Antibody substitutions against a KOW domain-containing protein

The target is a KOW domain-containing protein from a marine sediment metagenome.

Target sequence: MLEIAPASEFKLRPGMLVLGKVNHTQVPGKISRITRGEVVVDFSGTGYGFTKAMRRRNLQVVLTRKARII

Starting Fv, numbered sequentially along each chain (H: heavy, L: light; target residues carry no prefix): VH: EVQLQQSGPGLVKPSQTLSLTCAISGDSVRNIIAFWNWIRQSPSRGLEWLGRTFYNSKWNNDYAVSVKSRITINPDTSKNQFSLQLNSVTPEDTAVYYCARLAHDADVPGSPPTLDVWGQGTMVTVSS VL: QAVVTQPASVSGSPGQSITISCTGTSSDVRYMDYISWYQQHPGKAPKLIIYEVTKRPSGISYRFSGSKSGNTASLTISGLQAEDEANYYCSSQAKLLSFGGGTKVTVL

Structure prediction before any mutation:
Amino acid sequence: MLEIAPASEFKLRPGMLVLGKVNHTQVPGKISRITRGEVVVDFSGTGYGFTKAMRRRNLQVVLTRKARII
Amino acid sequence: EVQLQQSGPGLVKPSQTLSLTCAISGDSVRNIIAFWNWIRQSPSRGLEWLGRTFYNSKWNNDYAVSVKSRITINPDTSKNQFSLQLNSVTPEDTAVYYCARLAHDADVPGSPPTLDVWGQGTMVTVSS
Amino acid sequence: QAVVTQPASVSGSPGQSITISCTGTSSDVRYMDYISWYQQHPGKAPKLIIYEVTKRPSGISYRFSGSKSGNTASLTISGLQAEDEANYYCSSQAKLLSFGGGTKVTVL
């Protein structure tokens, strides 16, 4: 079973799997790009829209082998 | 690897409830990067998505508008399964029913979710 | 109201290439960015052969390739073989999941 951790604990990169809330529903997405203040997450293919700019504090990283860098 | 095994009756009388079960091996119904779907296929309508259940913070459902008033999809975490109930069936509900996983590949960064695993299919006939 | 449309049938001779089109009914071309293709032989479940327009899952022959231009995605089968005779479905995931009507491929 996959685990999650706050995005603040990671160096975020495009392609990472994250959980973000879209219309009160927690949905997996992938990071498309990172700007100074926001993380652009791509929810395409989930049925929950396309990209959405989100604050880092509102994201959780899905713990995969590649995401477990500390 | 991940496999989906379907079970349930192949014959249902009109006005009754169609009930099918999909057992999951090699994955968890609680997988936070997966969606658990029911899809049916008939000569007249082709492949038709019916709905899904998925877990993220809570259980969530999405249903196709065409069946929304009659459909229920439920997880069973203790058995690692999910079910389909379709109420008040008619002969137009005769189809092959499939369960399928829509999932991200945790090992491939940036990939979209795909319907990568399908059950074997269950032919359901609605007839007197 | 289909989200994508496909031709009903396509045929080709062994060794030739054939192409199946999948055209979106929406003016928003982003609906076509995540087209998947499924192969289905009679009596069997659909099998994913192309995802994200162009990508092949492990174990899928390089003879299958995908592309898109504007509002149309395409599946190309090169070196056509008898085993390729099947139904092929494109699927859009831009909203909730939807399928095209399917294309029967006949190998002559």

All structures and binding effects here are computational predictions, and none has been measured.

1. Problem: With the starting design as the reference, what follows from H:F35W in CDR-H1 and L:K95R in CDR-L3? Solution: Predicted affinity is much lower, so the reference stands. H:Phe35 rests against target Pro28 and Thr46, while L:Lys95 only grazes Gly47. The variant cannot be placed reliably, so its contacts are unknown. The larger indole may crowd the interface, but the two substitutions cannot be judged separately.

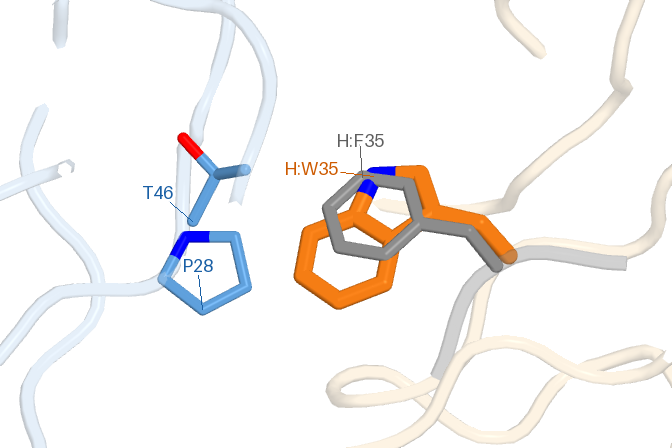
H:F35W beside Pro28 and Thr46, with the old side chain gray, the new one orange and target residues blue. Dashes in these pictures mark polar contacts in a single prediction; the text counts only contacts that most of the models share.

2. Problem: How does the design respond to H:I32V in CDR-H1 and L:Y34R in CDR-L1? Solution: Computed binding goes down, and neither is kept. H:Ile32 lies against Leu2 and Val62, whereas the shorter valine meets Leu19, which H:Asn56 now leaves. L:Arg34 turns the tyrosine's hydrogen bond with Asp42 into a salt bridge and still touches Ser44. That charge pair may not repay the lost hydrophobic contact, though either substitution could be responsible.

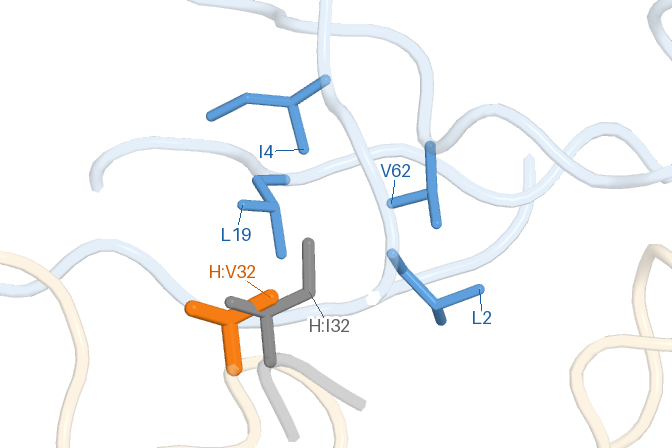
H:I32V with target Leu2, Ile4, Leu19 and Val62.

3. Problem: What happens when H:I32Y in CDR-H1 accompanies H:G110D in CDR-H3? Solution: Predicted affinity falls sharply, and the pair is dropped. In the reference, the backbone of H:Gly110 hydrogen-bonds to the Gly15 backbone and to Lys30. The variant has no dependable modelled position. Tyrosine could be too bulky beside Leu2 and Val62, or aspartate could disturb the close backbone approach.

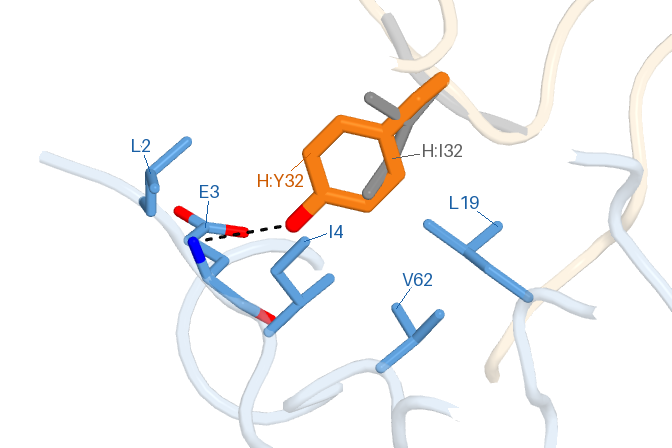
H:I32Y among target Leu2, Glu3, Ile4, Leu19 and Val62.

4. Problem: What is the effect of H:S28F in CDR-H1 with H:S111D in CDR-H3? Solution: The pair lowers predicted affinity and is set aside. Phenylalanine makes fuller contact with Met1 than serine does. H:Ser111 brushes Lys30, but aspartate finds no lasting partner despite that nearby positive charge. These peripheral changes do not clearly explain the decline.

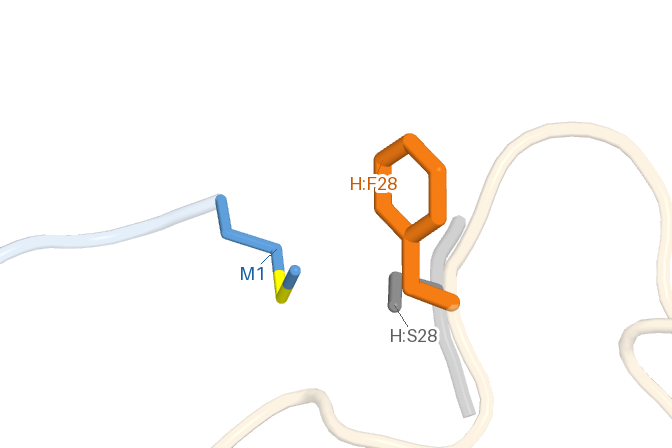
H:S28F next to target Met1.

5. Problem: How do H:L102Y and H:P109E, both in CDR-H3, compare with the reference? Solution: Computed binding goes up, and this variant becomes the reference. Where leucine hardly reaches Gly45, H:Tyr102 lies against it and hydrogen-bonds to its backbone. H:Glu109 retains proline's contact with Gly15, adds Met16 and Lys66, and forms a salt bridge with Arg13. These gains apparently outweigh losses elsewhere, including the hydrogen bond from H:Asp62 to Tyr48. This step alone cannot divide the credit.

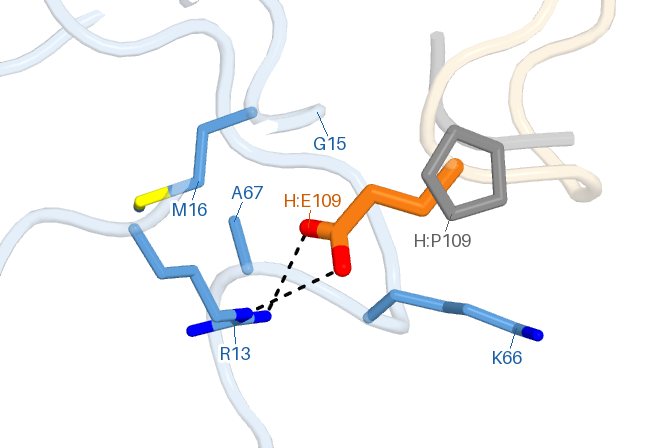
H:P109E with target Arg13, Gly15, Met16, Lys66 and Ala67.

6. Problem: What does H:D107P do in CDR-H3? Solution: Predicted affinity is far lower, so aspartate stays. H:Asp107 only skims Lys66, and proline has no persistent target contact. So small a contact change does not account for the result. Proline may distort the loop by restricting its backbone, or the negative charge near Lys66 may matter.

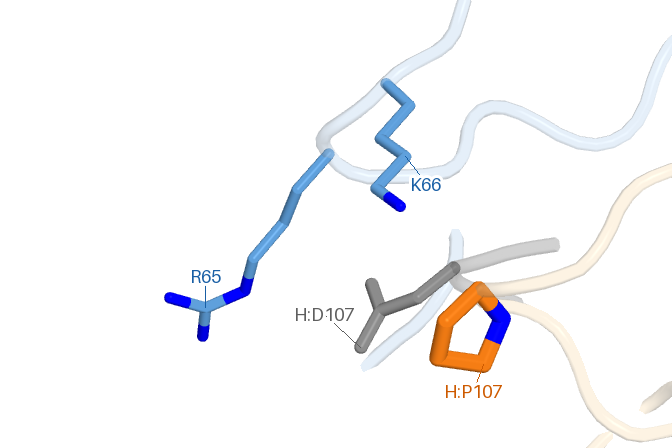
H:D107P near target Arg65 and Lys66.

7. Problem: What comes of H:Y102G in CDR-H3? Solution: Computed binding drops steeply, and tyrosine is retained. Glycine removes the side chain that covers Gly45 and bonds to its backbone, and the complex can no longer be modelled with confidence. Since the starting leucine supports a bound arrangement with little target contact, bulk here may also brace the loop.

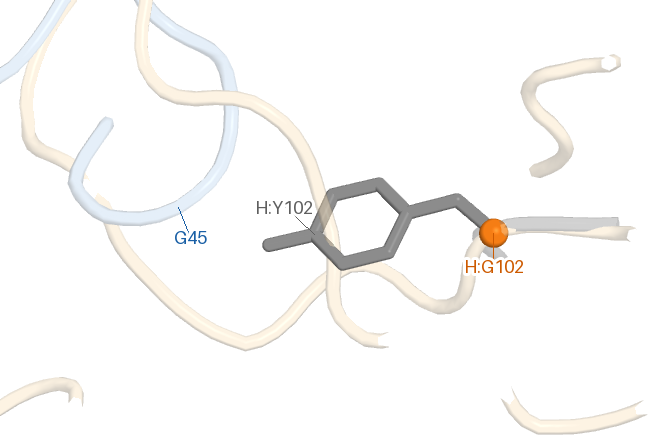
H:Y102G laid onto the earlier design's pose, beside target Gly45.

8. Problem: How does H:G110R in CDR-H3 fare? Solution: It brings a large fall in predicted affinity, leaving the reference unchanged. Glycine's backbone hydrogen bonds to Gly15 and Lys30 give way to glancing contacts. L:Glu52 also loses its salt bridge with Lys30, although the H:Val108 backbone picks up a bond to that lysine. This close approach probably favors having no side chain, which would also fit the aspartate variant in step 3.

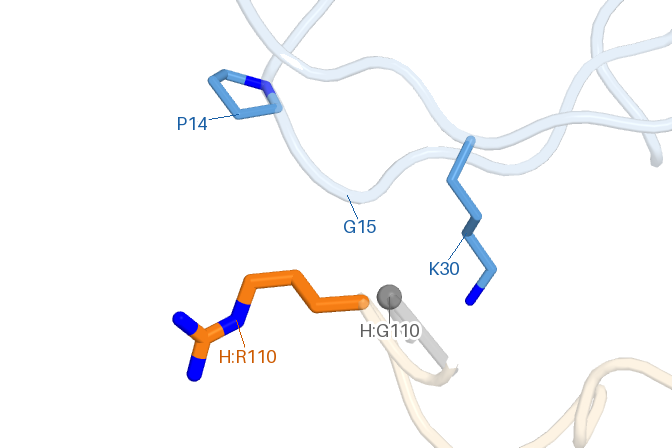
H:G110R with target Pro14, Gly15 and Lys30.

9. Problem: What results from H:A106D and H:P112D together in CDR-H3? Solution: Predicted affinity is lower, and both are discarded. H:Ala106 lightly touches Leu2 and Thr64, while aspartate sits against Leu2. H:Asp112 forms a salt bridge with Lys30, which proline only brushes. The added contacts do not explain the loss. Possible costs are a charge beside hydrophobic leucine and a loop loosened by removing proline.

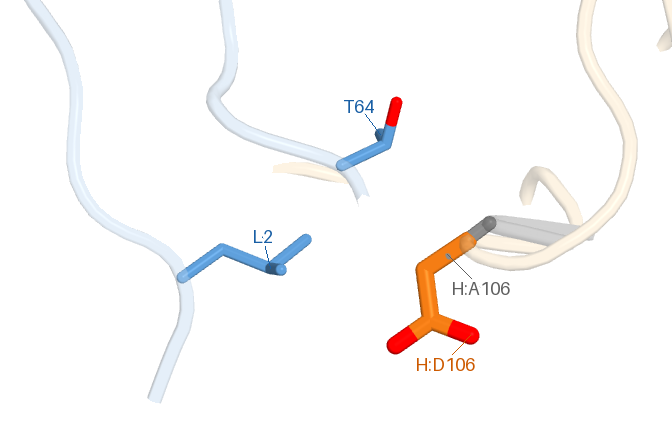
H:A106D beside target Leu2 and Thr64.

10. Problem: What happens with H:E109P in CDR-H3 and L:Y31R in CDR-L1? Solution: Computed binding goes down markedly, so the reference holds. Proline keeps contact with Lys66 but gives up Gly15, Met16 and the Arg13 salt bridge. L:Arg31 lies against Phe50 as tyrosine does. Elsewhere, H:Ile32 leaves Val62 and L:Tyr34 loses a hydrogen bond to Ser44. The missing salt bridge is a plausible cause, but arginine may contribute too.

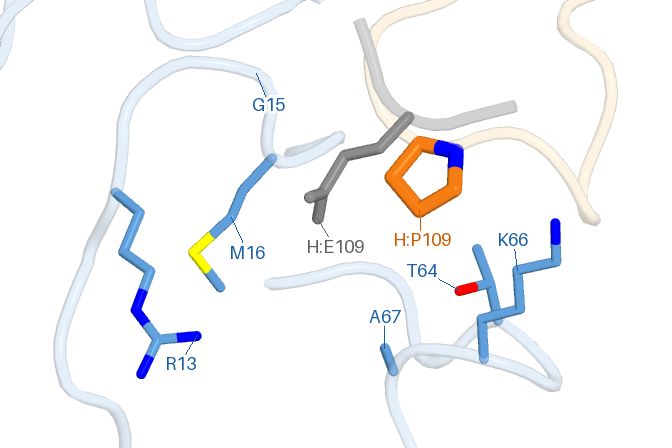
H:E109P with target Arg13, Gly15, Met16, Thr64, Lys66 and Ala67.

11. Problem: How do H:R30M and H:N31D in CDR-H1 affect the design? Solution: Predicted affinity is much lower, and neither is adopted. H:Arg30 rests on Met1, which methionine scarcely reaches. Aspartate loses the faint contact between H:Asn31 and Leu2. These changes seem too small to explain the fall. The pair also makes the loop more negative, which may suit the region around target Glu3 poorly.

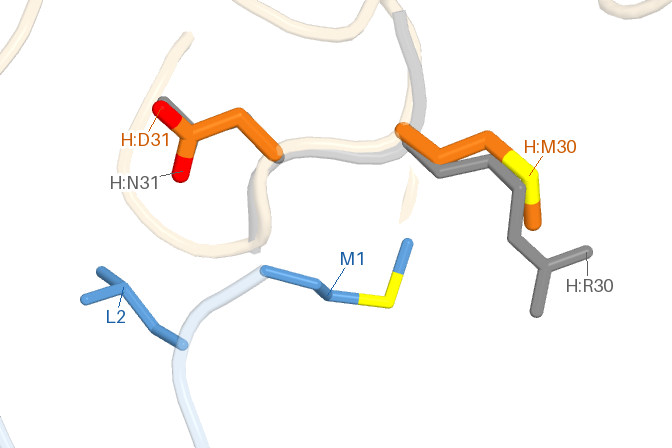
H:R30M and H:N31D near target Met1 and Leu2.

12. Problem: What is the outcome of H:F35P in CDR-H1? Solution: Computed binding falls a long way, so phenylalanine remains. The aromatic ring that meets Pro28 and Thr46 is gone, and no trustworthy bound arrangement emerges. Proline may leave a gap and strain the backbone. Together with the paired tryptophan substitution in step 1, this suggests a site particular about shape.

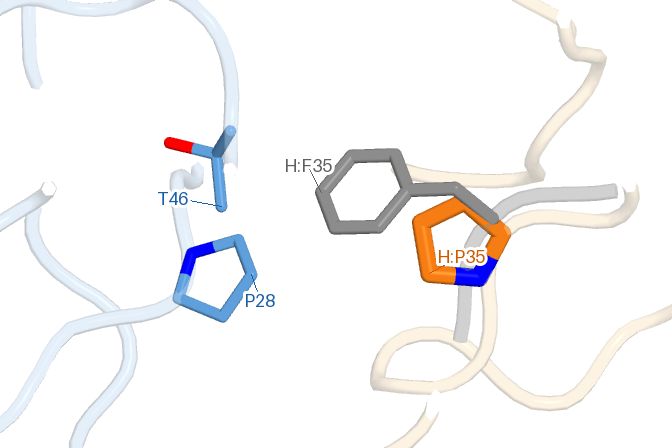
H:F35P beside target Pro28 and Thr46.

13. Problem: What does L:Q93T change in CDR-L3? Solution: Predicted affinity is higher, and threonine enters the reference. L:Gln93 makes a backbone-to-backbone hydrogen bond with Gly45, whereas threonine nestles against Gly45 and bonds to the Ser44 backbone. H:Asp62 regains its bond to Tyr48 and H:Phe54 reaches Val27, while L:Tyr34 loses its bond to Ser44. A compact polar side chain seems to fit this glycine-rich target loop better.

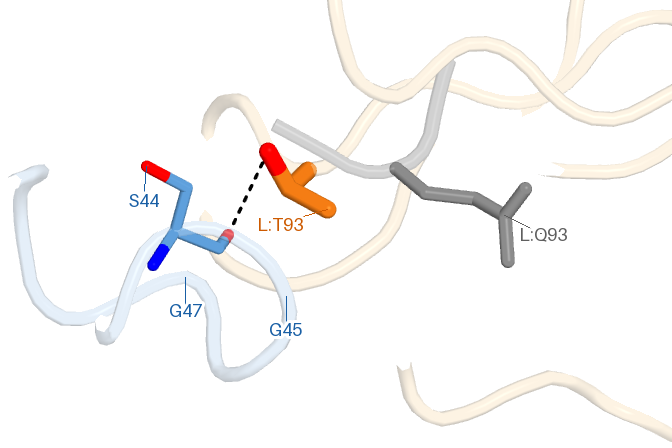
L:Q93T with target Ser44, Gly45 and Gly47.

14. Problem: How does H:E109P alone compare with the current reference? Solution: Computed binding goes down sharply, and glutamate is kept. The Arg13 salt bridge disappears, contact with Gly15 becomes marginal, and L:Leu96 parts from Tyr48. This isolates position 109, supporting a role for it in steps 5 and 10. Glutamate's charge and reach are the likely reasons.

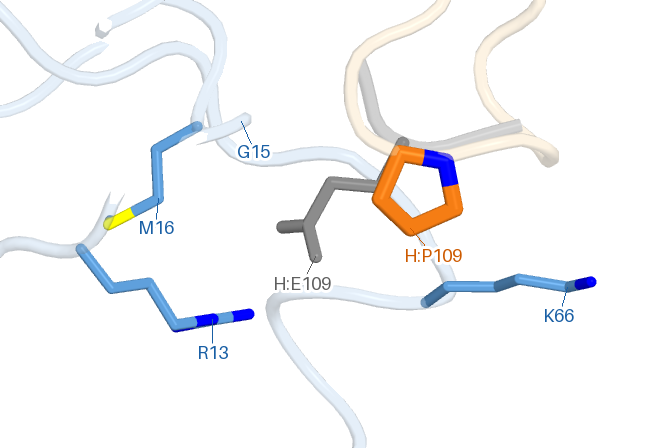
H:E109P with target Arg13, Gly15, Met16 and Lys66.

15. Problem: What follows from H:N56T in CDR-H2 with H:H104Y in CDR-H3? Solution: Predicted affinity rises, and both join the reference. Like asparagine, H:Thr56 touches Leu19 and Gln26 and hydrogen-bonds to the latter, in threonine's case through the target backbone. H:Tyr104 keeps histidine's contacts with Leu17 and Pro28, extends to Gly29 and Thr46, and bonds to the Pro28 backbone. L:Tyr34 shifts its hydrogen bond from Asp42 to Ser44, and L:Thr93 loses its bond to Ser44. The larger ring plausibly fills this surface better, but neither substitution is tested alone.

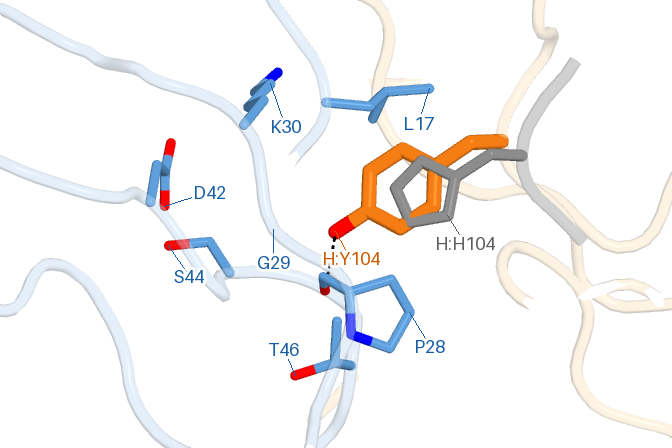
H:H104Y with target Leu17, Pro28, Gly29, Lys30, Asp42, Ser44 and Thr46.

The best design overall comes from step 15 and carries H:N56T, H:L102Y, H:H104Y, H:P109E and L:Q93T. Its interface is modelled with confidence, and its predicted affinity is far higher than that of the starting design.

Final sequence: VH: EVQLQQSGPGLVKPSQTLSLTCAISGDSVRNIIAFWNWIRQSPSRGLEWLGRTFYTSKWNNDYAVSVKSRITINPDTSKNQFSLQLNSVTPEDTAVYYCARYAYDADVEGSPPTLDVWGQGTMVTVSS VL: QAVVTQPASVSGSPGQSITISCTGTSSDVRYMDYISWYQQHPGKAPKLIIYEVTKRPSGISYRFSGSKSGNTASLTISGLQAEDEANYYCSSTAKLLSFGGGTKVTVL

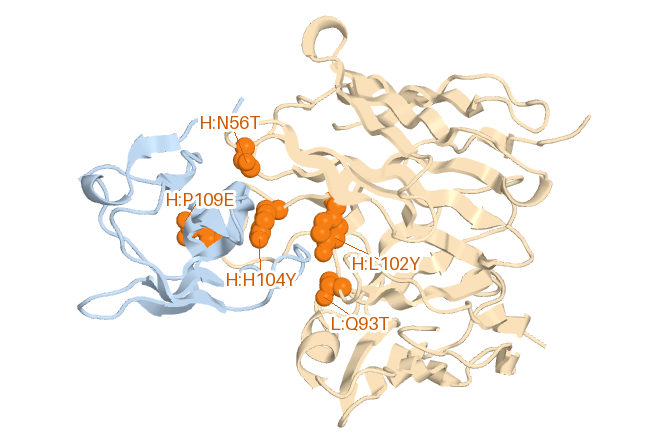
The whole final complex, with the target pale blue, the binder pale orange and side chains that differ from the start shown as orange spheres.

Against this target, the predictions favor aromatic side chains over Pro28 and the loop from Ser44 to Thr46: H:Phe35, H:Tyr102 and H:Tyr104, with the tyrosines also bonding to the target backbone. Compact L:Thr93 suits Gly45, and H:Thr56 fits beside Leu19 and Gln26. On the basic side, they favor acidic H:Glu109 facing Arg13, followed by H:Gly110, whose backbone meets Gly15 and Lys30. Aliphatic H:Ile32 and H:Ile33 cover the patch formed by Leu2, Leu17 and Val62, while H:Phe54 and L:Tyr31 meet Tyr48 and Phe50, respectively.

The predictions disfavor proline at H:35, H:107 or H:109, glycine at H:102 and arginine at H:110. Evidence against resizing H:Ile32 or adding aspartates to CDR-H1 and CDR-H3 is less direct, since it comes from paired substitutions. A new salt bridge is not sufficient in itself, as the variants that gain one to Asp42 or Lys30 both have lower computed binding.